# Exploring substitutions in a minibinder for a Burkholderia metallopeptidase

The starting design is a 77-residue minibinder, modelled with its N-terminal loop and third helix lying against a lysine-specific metallo-endopeptidase domain-containing protein from Burkholderia. However plausible they look, the structures and binding effects here are all computed, not measured.

Target: MISIWRVPMTTSSQPSVSLDGPPICPNMTDSAFRKRILELRDEAVEITLRRRMELTRWNPATEARVIEWFGSANIDTRRRLTSGLDALARVMANLGPRNFVRIGSDADRATGCLPNMKHLDAVVAHVCRPDTATHTIAINLPFCSLPERSAGNLSSQQLTIVHECAHFADTFDAGDHPAAYGRWACAQFAKRYPGIAIGNADNIAWFILAR

Starting design: NPDQNGEPSPKDENKGKEVVKELRDEGYSHDEIKAILLEILKELGEMEDDSEERDIAIWIITNALNILMEIVEEEEQ

Predicted structure:
Amino acid sequence: MISIWRVPMTTSSQPSVSLDGPPICPNMTDSAFRKRILELRDEAVEITLRRRMELTRWNPATEARVIEWFGSANIDTRRRLTSGLDALARVMANLGPRNFVRIGSDADRATGCLPNMKHLDAVVAHVCRPDTATHTIAINLPFCSLPERSAGNLSSQQLTIVHECAHFADTFDAGDHPAAYGRWACAQFAKRYPGIAIGNADNIAWFILAR
Amino acid sequence: NPDQNGEPSPKDENKGKEVVKELRDEGYSHDEIKAILLEILKELGEMEDDSEERDIAIWIITNALNILMEIVEEEEQ
Repeated sequence: MISIWRVPMTTSSQPSVSLDGPPICPNMTDSAFRKRILELRDEAVEITLRRRMELTRWNPATEARVIEWFGSANIDTRRRLTSGLDALARVMANLGPRNFVRIGSDADRATGCLPNMKHLDAVVAHVCRPDTATHTIAINLPFCSLPERSAGNLSSQQLTIVHECAHFADTFDAGDHPAAYGRWACAQFAKRYPGIAIGNADNIAWFILAR
Repeated sequence: NPDQNGEPSPKDENKGKEVVKELRDEGYSHDEIKAILLEILKELGEMEDDSEERDIAIWIITNALNILMEIVEEEEQ
């Protein structure tokens, strides 16, 4: 189901031009949303690149982290992680305000994927996995209420950005497992399913962002 | 749609909090709650019905476990 977000656009006092239509989040201006999303994205890119360099300098701490989030540090896991982090950092670095759209908008529908109609209000964000042309990230209202960054076992706006970008076919082509959301649960999932955890978007996001 | 991916909303996270609260209110210890939640996950995973409703139930229990373990970590400090 399309969640139509219709907060009237109010012009901020800033000199910048409003992009399109009503704000993506009703609790902030479009300008404030853009500033926040780009700050979170920039930080996520920096952290992703740091994790990527750790794979090059491979030491016991790097090995322990890879095992914690993926269950093993075998050659297949390391290869997939190396190429995936390079691609993920590149995709995230190229995101701009135009990549973030309202769920159910024309731009979202143009990707060729439809939102889950049964539980639309249960979705924070979604992407169309094959959309490597636009890398469109559709934002739903629950995203707007998330904390900016994760402090515990639960999600955040920043974690969501990394998670959603990991789904794209040109990054990790990752999926979702219902038992593998959240920091603690993803670590347990990695122990139980070491060959599968590298394909789970939330495991990838926590590997990058967890403290 | 198999090409659509998303994260569960804060509304479903609140259901996980309610599950933990209800079990604590009934007097179960954190170890007992963990065991109960893990058994429910096992039963859900063994269901032949691979429905969206089953997946949402799995997600709610998974969130309950994330919340429980955060509480445990804080109390053991």

The binder's loop forms backbone hydrogen bonds with target A122, V124 and V127, while its third helix runs across target P178, A179, Y181 and W184. Each round substitutes binder residues in the incumbent, the best design so far, and is judged against it.

## Round 1: N5->H + L65->P

Loop residue N5 touches target H167 and pairs backbones with target V127. In the third helix, L65 rests on target W184.

Q: Is the N5->H + L65->P variant predicted to bind more strongly?

A: No, it is predicted to bind far more weakly, and the start stays. No reliable pose emerges. Proline may disrupt the helix, though histidine could also contribute.

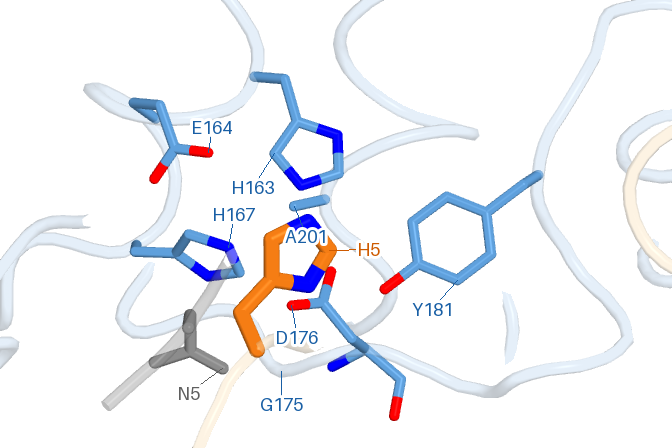
N5->H overlaid on the earlier pose near target H167 and D176, with the old side chain gray, the new one orange and target residues blue. Each close-up shows one of several predicted models, with close polar atoms joined by dashes; only those that persist from model to model count as bonds in the text.

## Round 2: E53->Q + M69->L

Both sit in the third helix, where E53 has no steady partner and M69 leans on target W184.

Q: What does E53->Q + M69->L do to affinity?

A: It sharply lowers predicted affinity, leaving the binder's placement uncertain. Branched leucine may fit the tryptophan less well than flexible methionine, or the lost charge may matter.

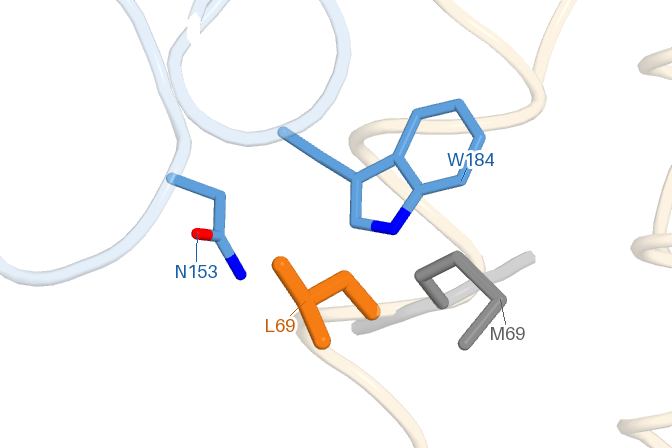
M69->L beside target N153 and W184.

## Round 3: S9->F + N66->Y

Loop residue S9 hydrogen-bonds to target D121 and A122. From the third helix, N66 bonds to the backbone of target Y181, W184 and A185.

Q: Is S9->F + N66->Y affinity-enhancing, affinity-reducing or affinity-neutral?

A: Strongly affinity-reducing in the prediction, with no dependable pose. Aromatic rings probably struggle to replace small polar groups so close to the target's backbone.

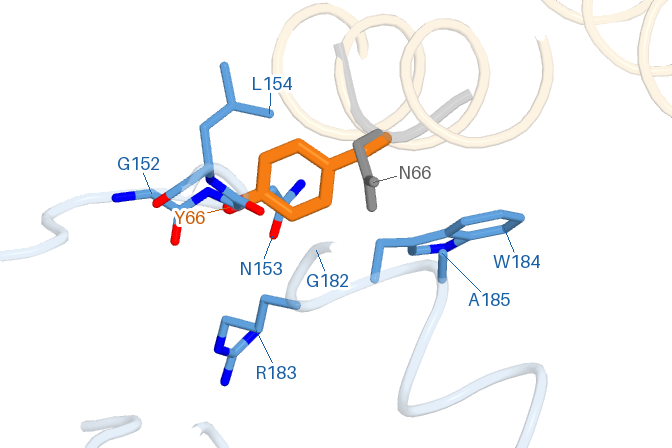
N66->Y superimposed on the earlier pose, near target N153, G182 and W184.

## Round 4: P8->L + L65->F

The loop's P8 lies against target Y181, and L65 against target W184.

Q: How does P8->L + L65->F change affinity?

A: It is expected to lower it greatly, and the new contacts are unresolved. Losing proline may loosen the loop, while phenylalanine may crowd the tryptophan.

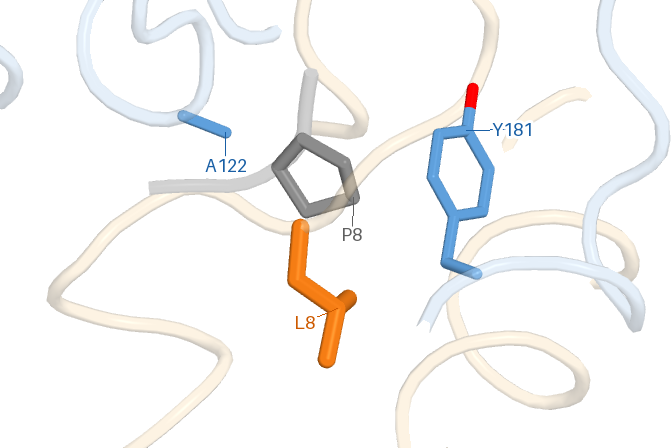
P8->L overlaid on the earlier pose beside target A122 and Y181.

## Round 5: P8->W + T62->W

P8 contacts target Y181, while T62 in the third helix meets target A179.

Q: How does P8->W + T62->W look for binding?

A: Poor: modelled binding deteriorates badly, and no convincing arrangement appears. Tryptophan may be too large for either or both sites.

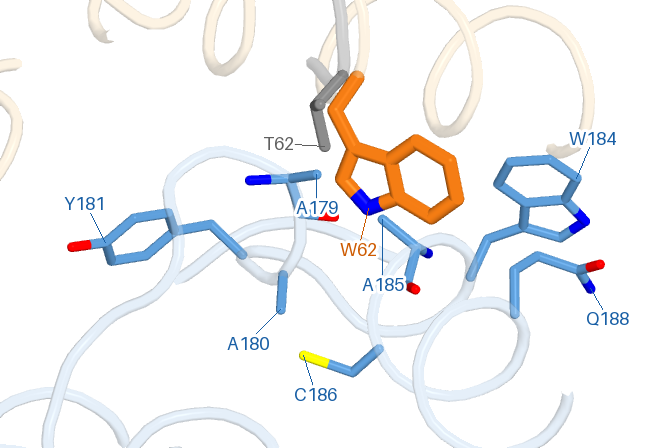
T62->W laid onto the earlier pose near target A179, Y181 and A185.

## Round 6: D55->N + L65->K

Along the third helix, D55 touches target P178 and L65 touches target W184.

Q: Is the D55->N + L65->K variant predicted to bind more strongly?

A: No, predicted binding is much weaker, so the start remains the incumbent. Placing a charge at a hydrophobic contact could be costly, but there is no trustworthy pose to check.

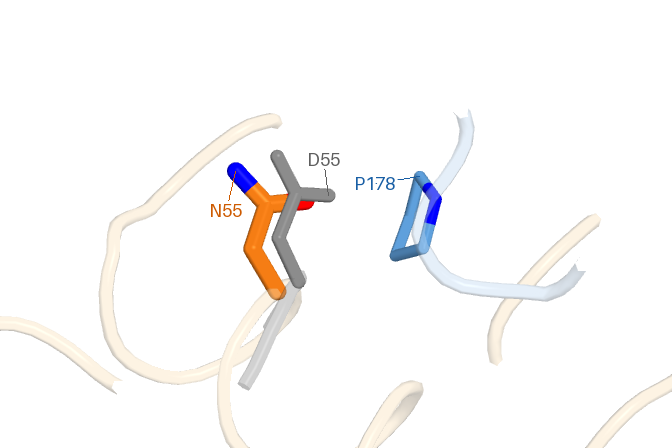
D55->N overlaid on the earlier pose next to target P178.

## Round 7: E7->Y + E52->D

Loop residue E7 hydrogen-bonds to target S155, T160 and H163, close to the negatively charged target D202. In the third helix, E52 contacts target N116, K118 and H119.

Q: What does E7->Y + E52->D do to affinity?

A: It raises predicted affinity, and this variant becomes the incumbent. Y7 nestles against target L159, H163 and Y181 and hydrogen-bonds to target D202. D52 keeps its contacts with target N116 and H119. Trading charge repulsion for a hydrogen bond and ring packing is the likely benefit, although neither substitution is tested alone.

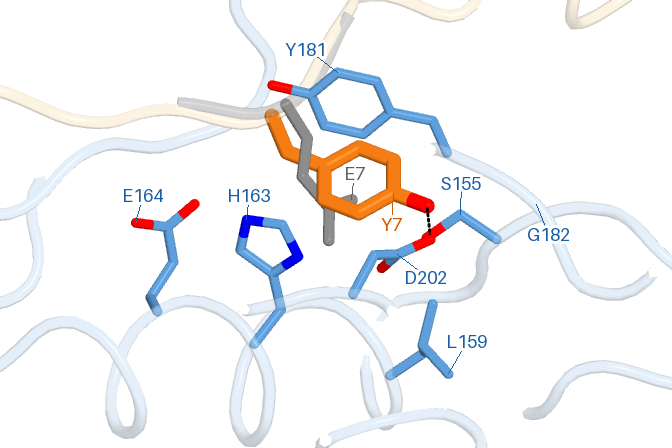
E7->Y among target S155, L159, H163, Y181 and D202.

## Round 8: G6->H + I58->V

In the incumbent's loop, the G6 backbone bonds to target D176. I58, in the third helix, covers target P178 and A179.

Q: Does G6->H + I58->V count as enhancing, reducing or neutral?

A: About neutral for computed affinity, so neither is kept. H6 only grazes its surroundings, while V58 retains isoleucine's partners. Binder W59 gains a hydrogen bond and Y7 loses one, so small changes may cancel.

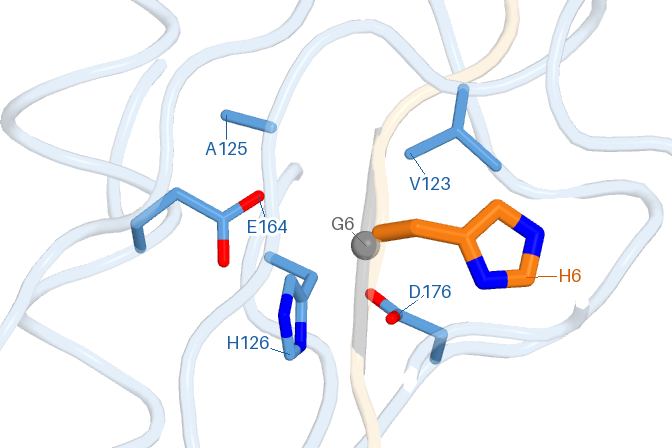
G6->H near target H126, E164 and D176.

## Round 9: S9->I + E13->V

S9 bonds to target D121 and A122 and touches target V123 and P142. E13, in the first helix, meets target L154.

Q: How does S9->I + E13->V change affinity?

A: Predicted affinity hardly moves, and the incumbent stays. I9 loses the bond to target D121 but still pairs with target A122 and reaches target V124. V13 just brushes target L154. New hydrophobic contact may offset the losses.

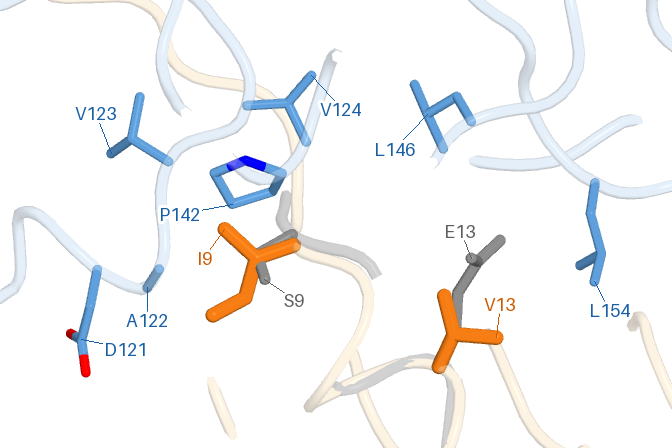
S9->I + E13->V with target D121, A122, V124 and L154.

## Round 10: S9->W + L65->I

S9 again starts beside target D121, A122, V123 and P142, with L65 on target W184.

Q: How does S9->W + L65->I look for binding?

A: Poor, with a large predicted loss. W9 touches target V124 and P142, while binder P10 loses both, along with target L146. I65 still meets target W184. The bulky ring may displace its neighbour, though isoleucine's shape could also hurt.

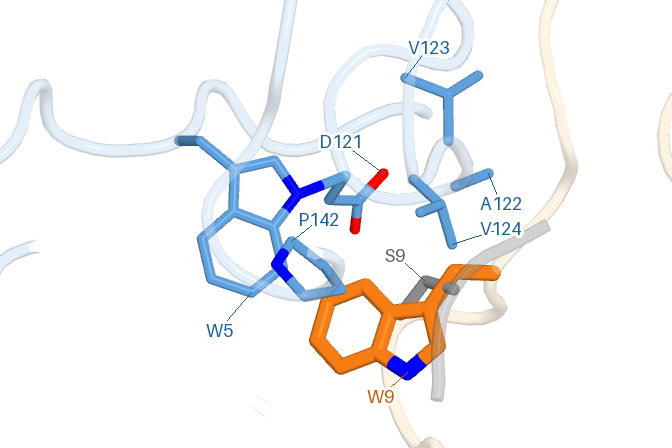
S9->W near target A122, V124 and P142.

## Round 11: D12->I + E70->D

D12, in the first helix, scarcely reaches target A122. E70, in the third, touches target G152 and bonds to the backbone of target N153.

Q: Is the D12->I + E70->D variant predicted to bind more strongly?

A: Yes, modelled binding strengthens, and both substitutions carry forward. I12 and binder W59 now rest on target A122, while D70 bonds to both backbone and side chain of target N153. Better hydrophobic cover and a shorter, closer-fitting acid may each help.

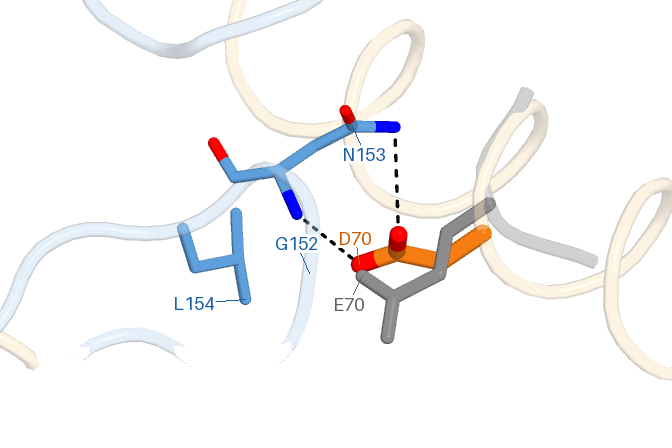
E70->D beside target G152, N153 and L154.

## Round 12: Q4->S + N5->D

In the loop, Q4 contacts target P115, N116 and H126, and N5 touches target H167.

Q: What does Q4->S + N5->D do to affinity?

A: It leaves predicted affinity about the same, so the incumbent holds. S4 bonds to target H126 but gives up glutamine's packing. D5 pairs backbones with target V127 and forms a salt bridge with target R129, yet lies near the acidic target D176. Repulsion and lost packing may cancel the gains.

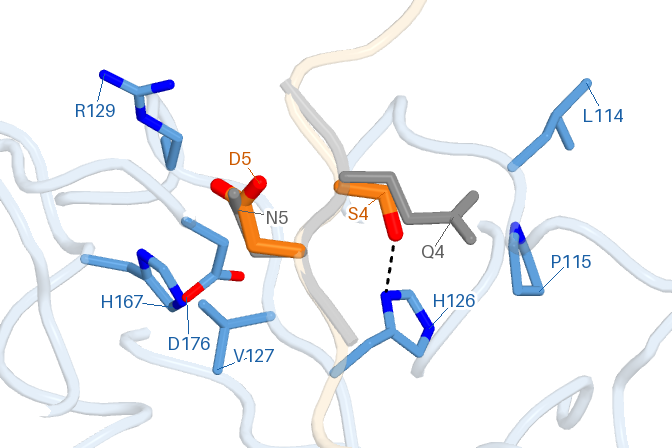
Q4->S + N5->D near target H126, R129, H167 and D176.

## Round 13: P8->M + N66->T

P8 sits on target Y181, and N66 bonds to the backbone of target Y181, W184 and A185.

Q: Which category fits P8->M + N66->T: enhancing, reducing or neutral?

A: Reducing: computed affinity falls steeply, and the binder cannot be placed reliably. Methionine lacks proline's rigidity, and threonine probably cannot reproduce the amide's bonds.

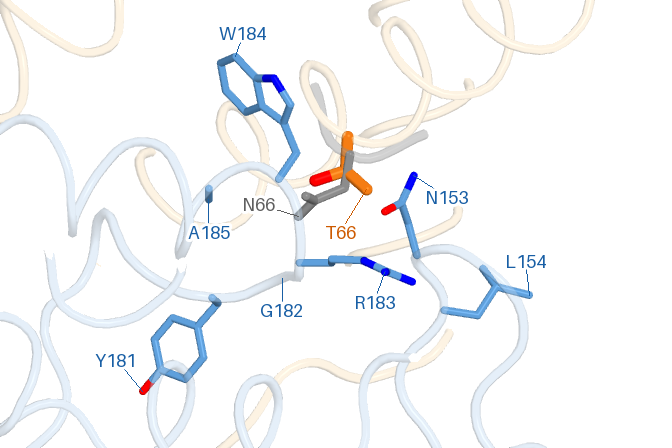
N66->T overlaid on the earlier pose near target Y181, W184 and A185.

## Round 14: G45->L + N63->M

G45, in the second helix, makes no lasting target contact. N63, in the third, only skims target L154.

Q: How does G45->L + N63->M change affinity?

A: It is expected to raise it, and the pair joins the incumbent. L45 reaches target A179 and M63 lies against target Y181, although binder D55 lets go of target P178. Together they plausibly extend the hydrophobic interface.

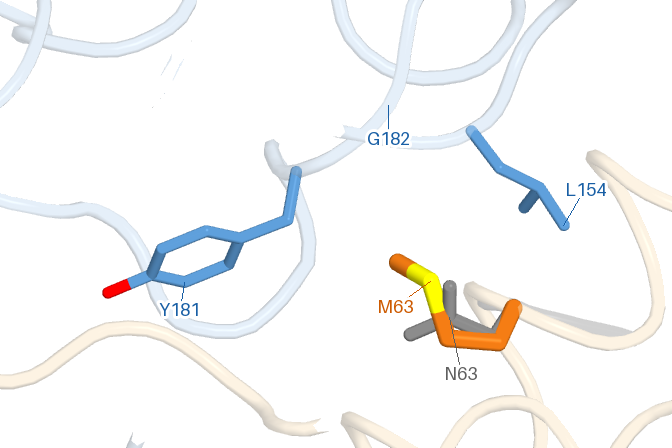
N63->M with target L154, Y181 and G182.

## Round 15: E53->Q + N66->Q

E53 makes only glancing contact with target H119. N66 touches target N153 and G182 and bonds to the backbone of target Y181, W184 and A185.

Q: How does E53->Q + N66->Q look for binding?

A: Poor: predicted binding is far weaker, and the pair is dropped. Q53 remains peripheral, while Q66 swaps the bond to target Y181 for one to target R183. The longer amide may fit awkwardly, but the contacts hardly explain so large a loss. E53->Q, shared with round 2, could also be responsible.

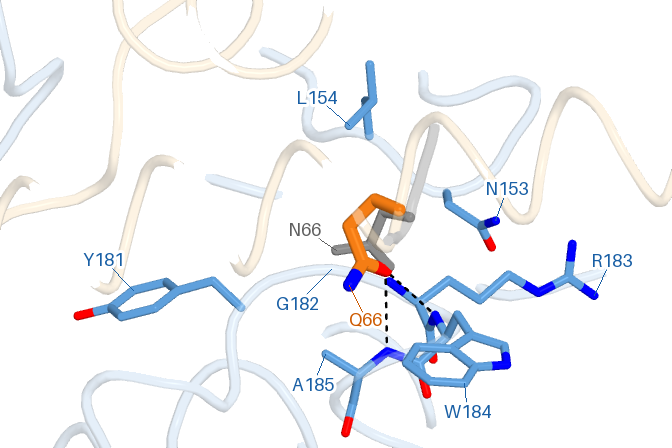
N66->Q among target Y181, R183, W184 and A185.

## The final design: E7->Y + D12->I + G45->L + E52->D + N63->M + E70->D

The round 14 variant is the best overall, with a confidently modelled interface and far better predicted binding than the start.

Final design: NPDQNGYPSPKIENKGKEVVKELRDEGYSHDEIKAILLEILKELLEMEDDSDERDIAIWIITMALNILMDIVEEEEQ

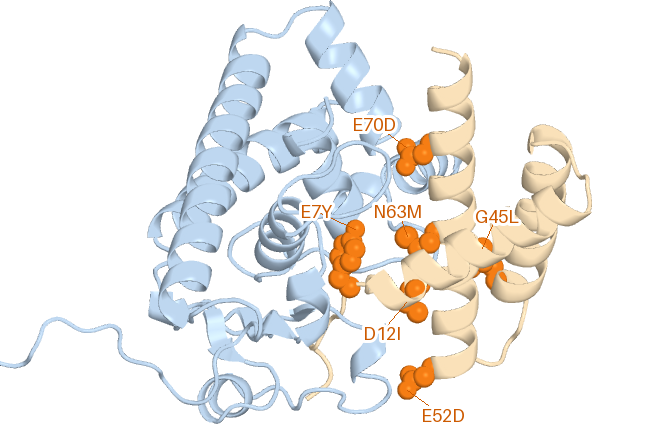
The final complex, with the target pale blue, the binder pale orange and side chains that differ from the start as orange spheres.

## What this target wants

In the binder's loop, the predictions favor backbone pairing with target A122 and V124, and tyrosine over an acid at position 7, beside target D202. On the helices, they favor hydrophobic side chains at positions 12, 45 and 63, joining binder I58 and W59 over target A122, P178, A179 and Y181. Short acids suit positions 52 and 70, facing target K118 and N153 respectively.

The predictions also favor keeping the binder's rigid P8, the compact amide of N66, and L65 and M69 against target W184. They disfavor aromatic bulk at positions 9 and 62, and possibly removing the charge of binder E53. Because every substitution comes paired with another, each of these preferences remains an inference.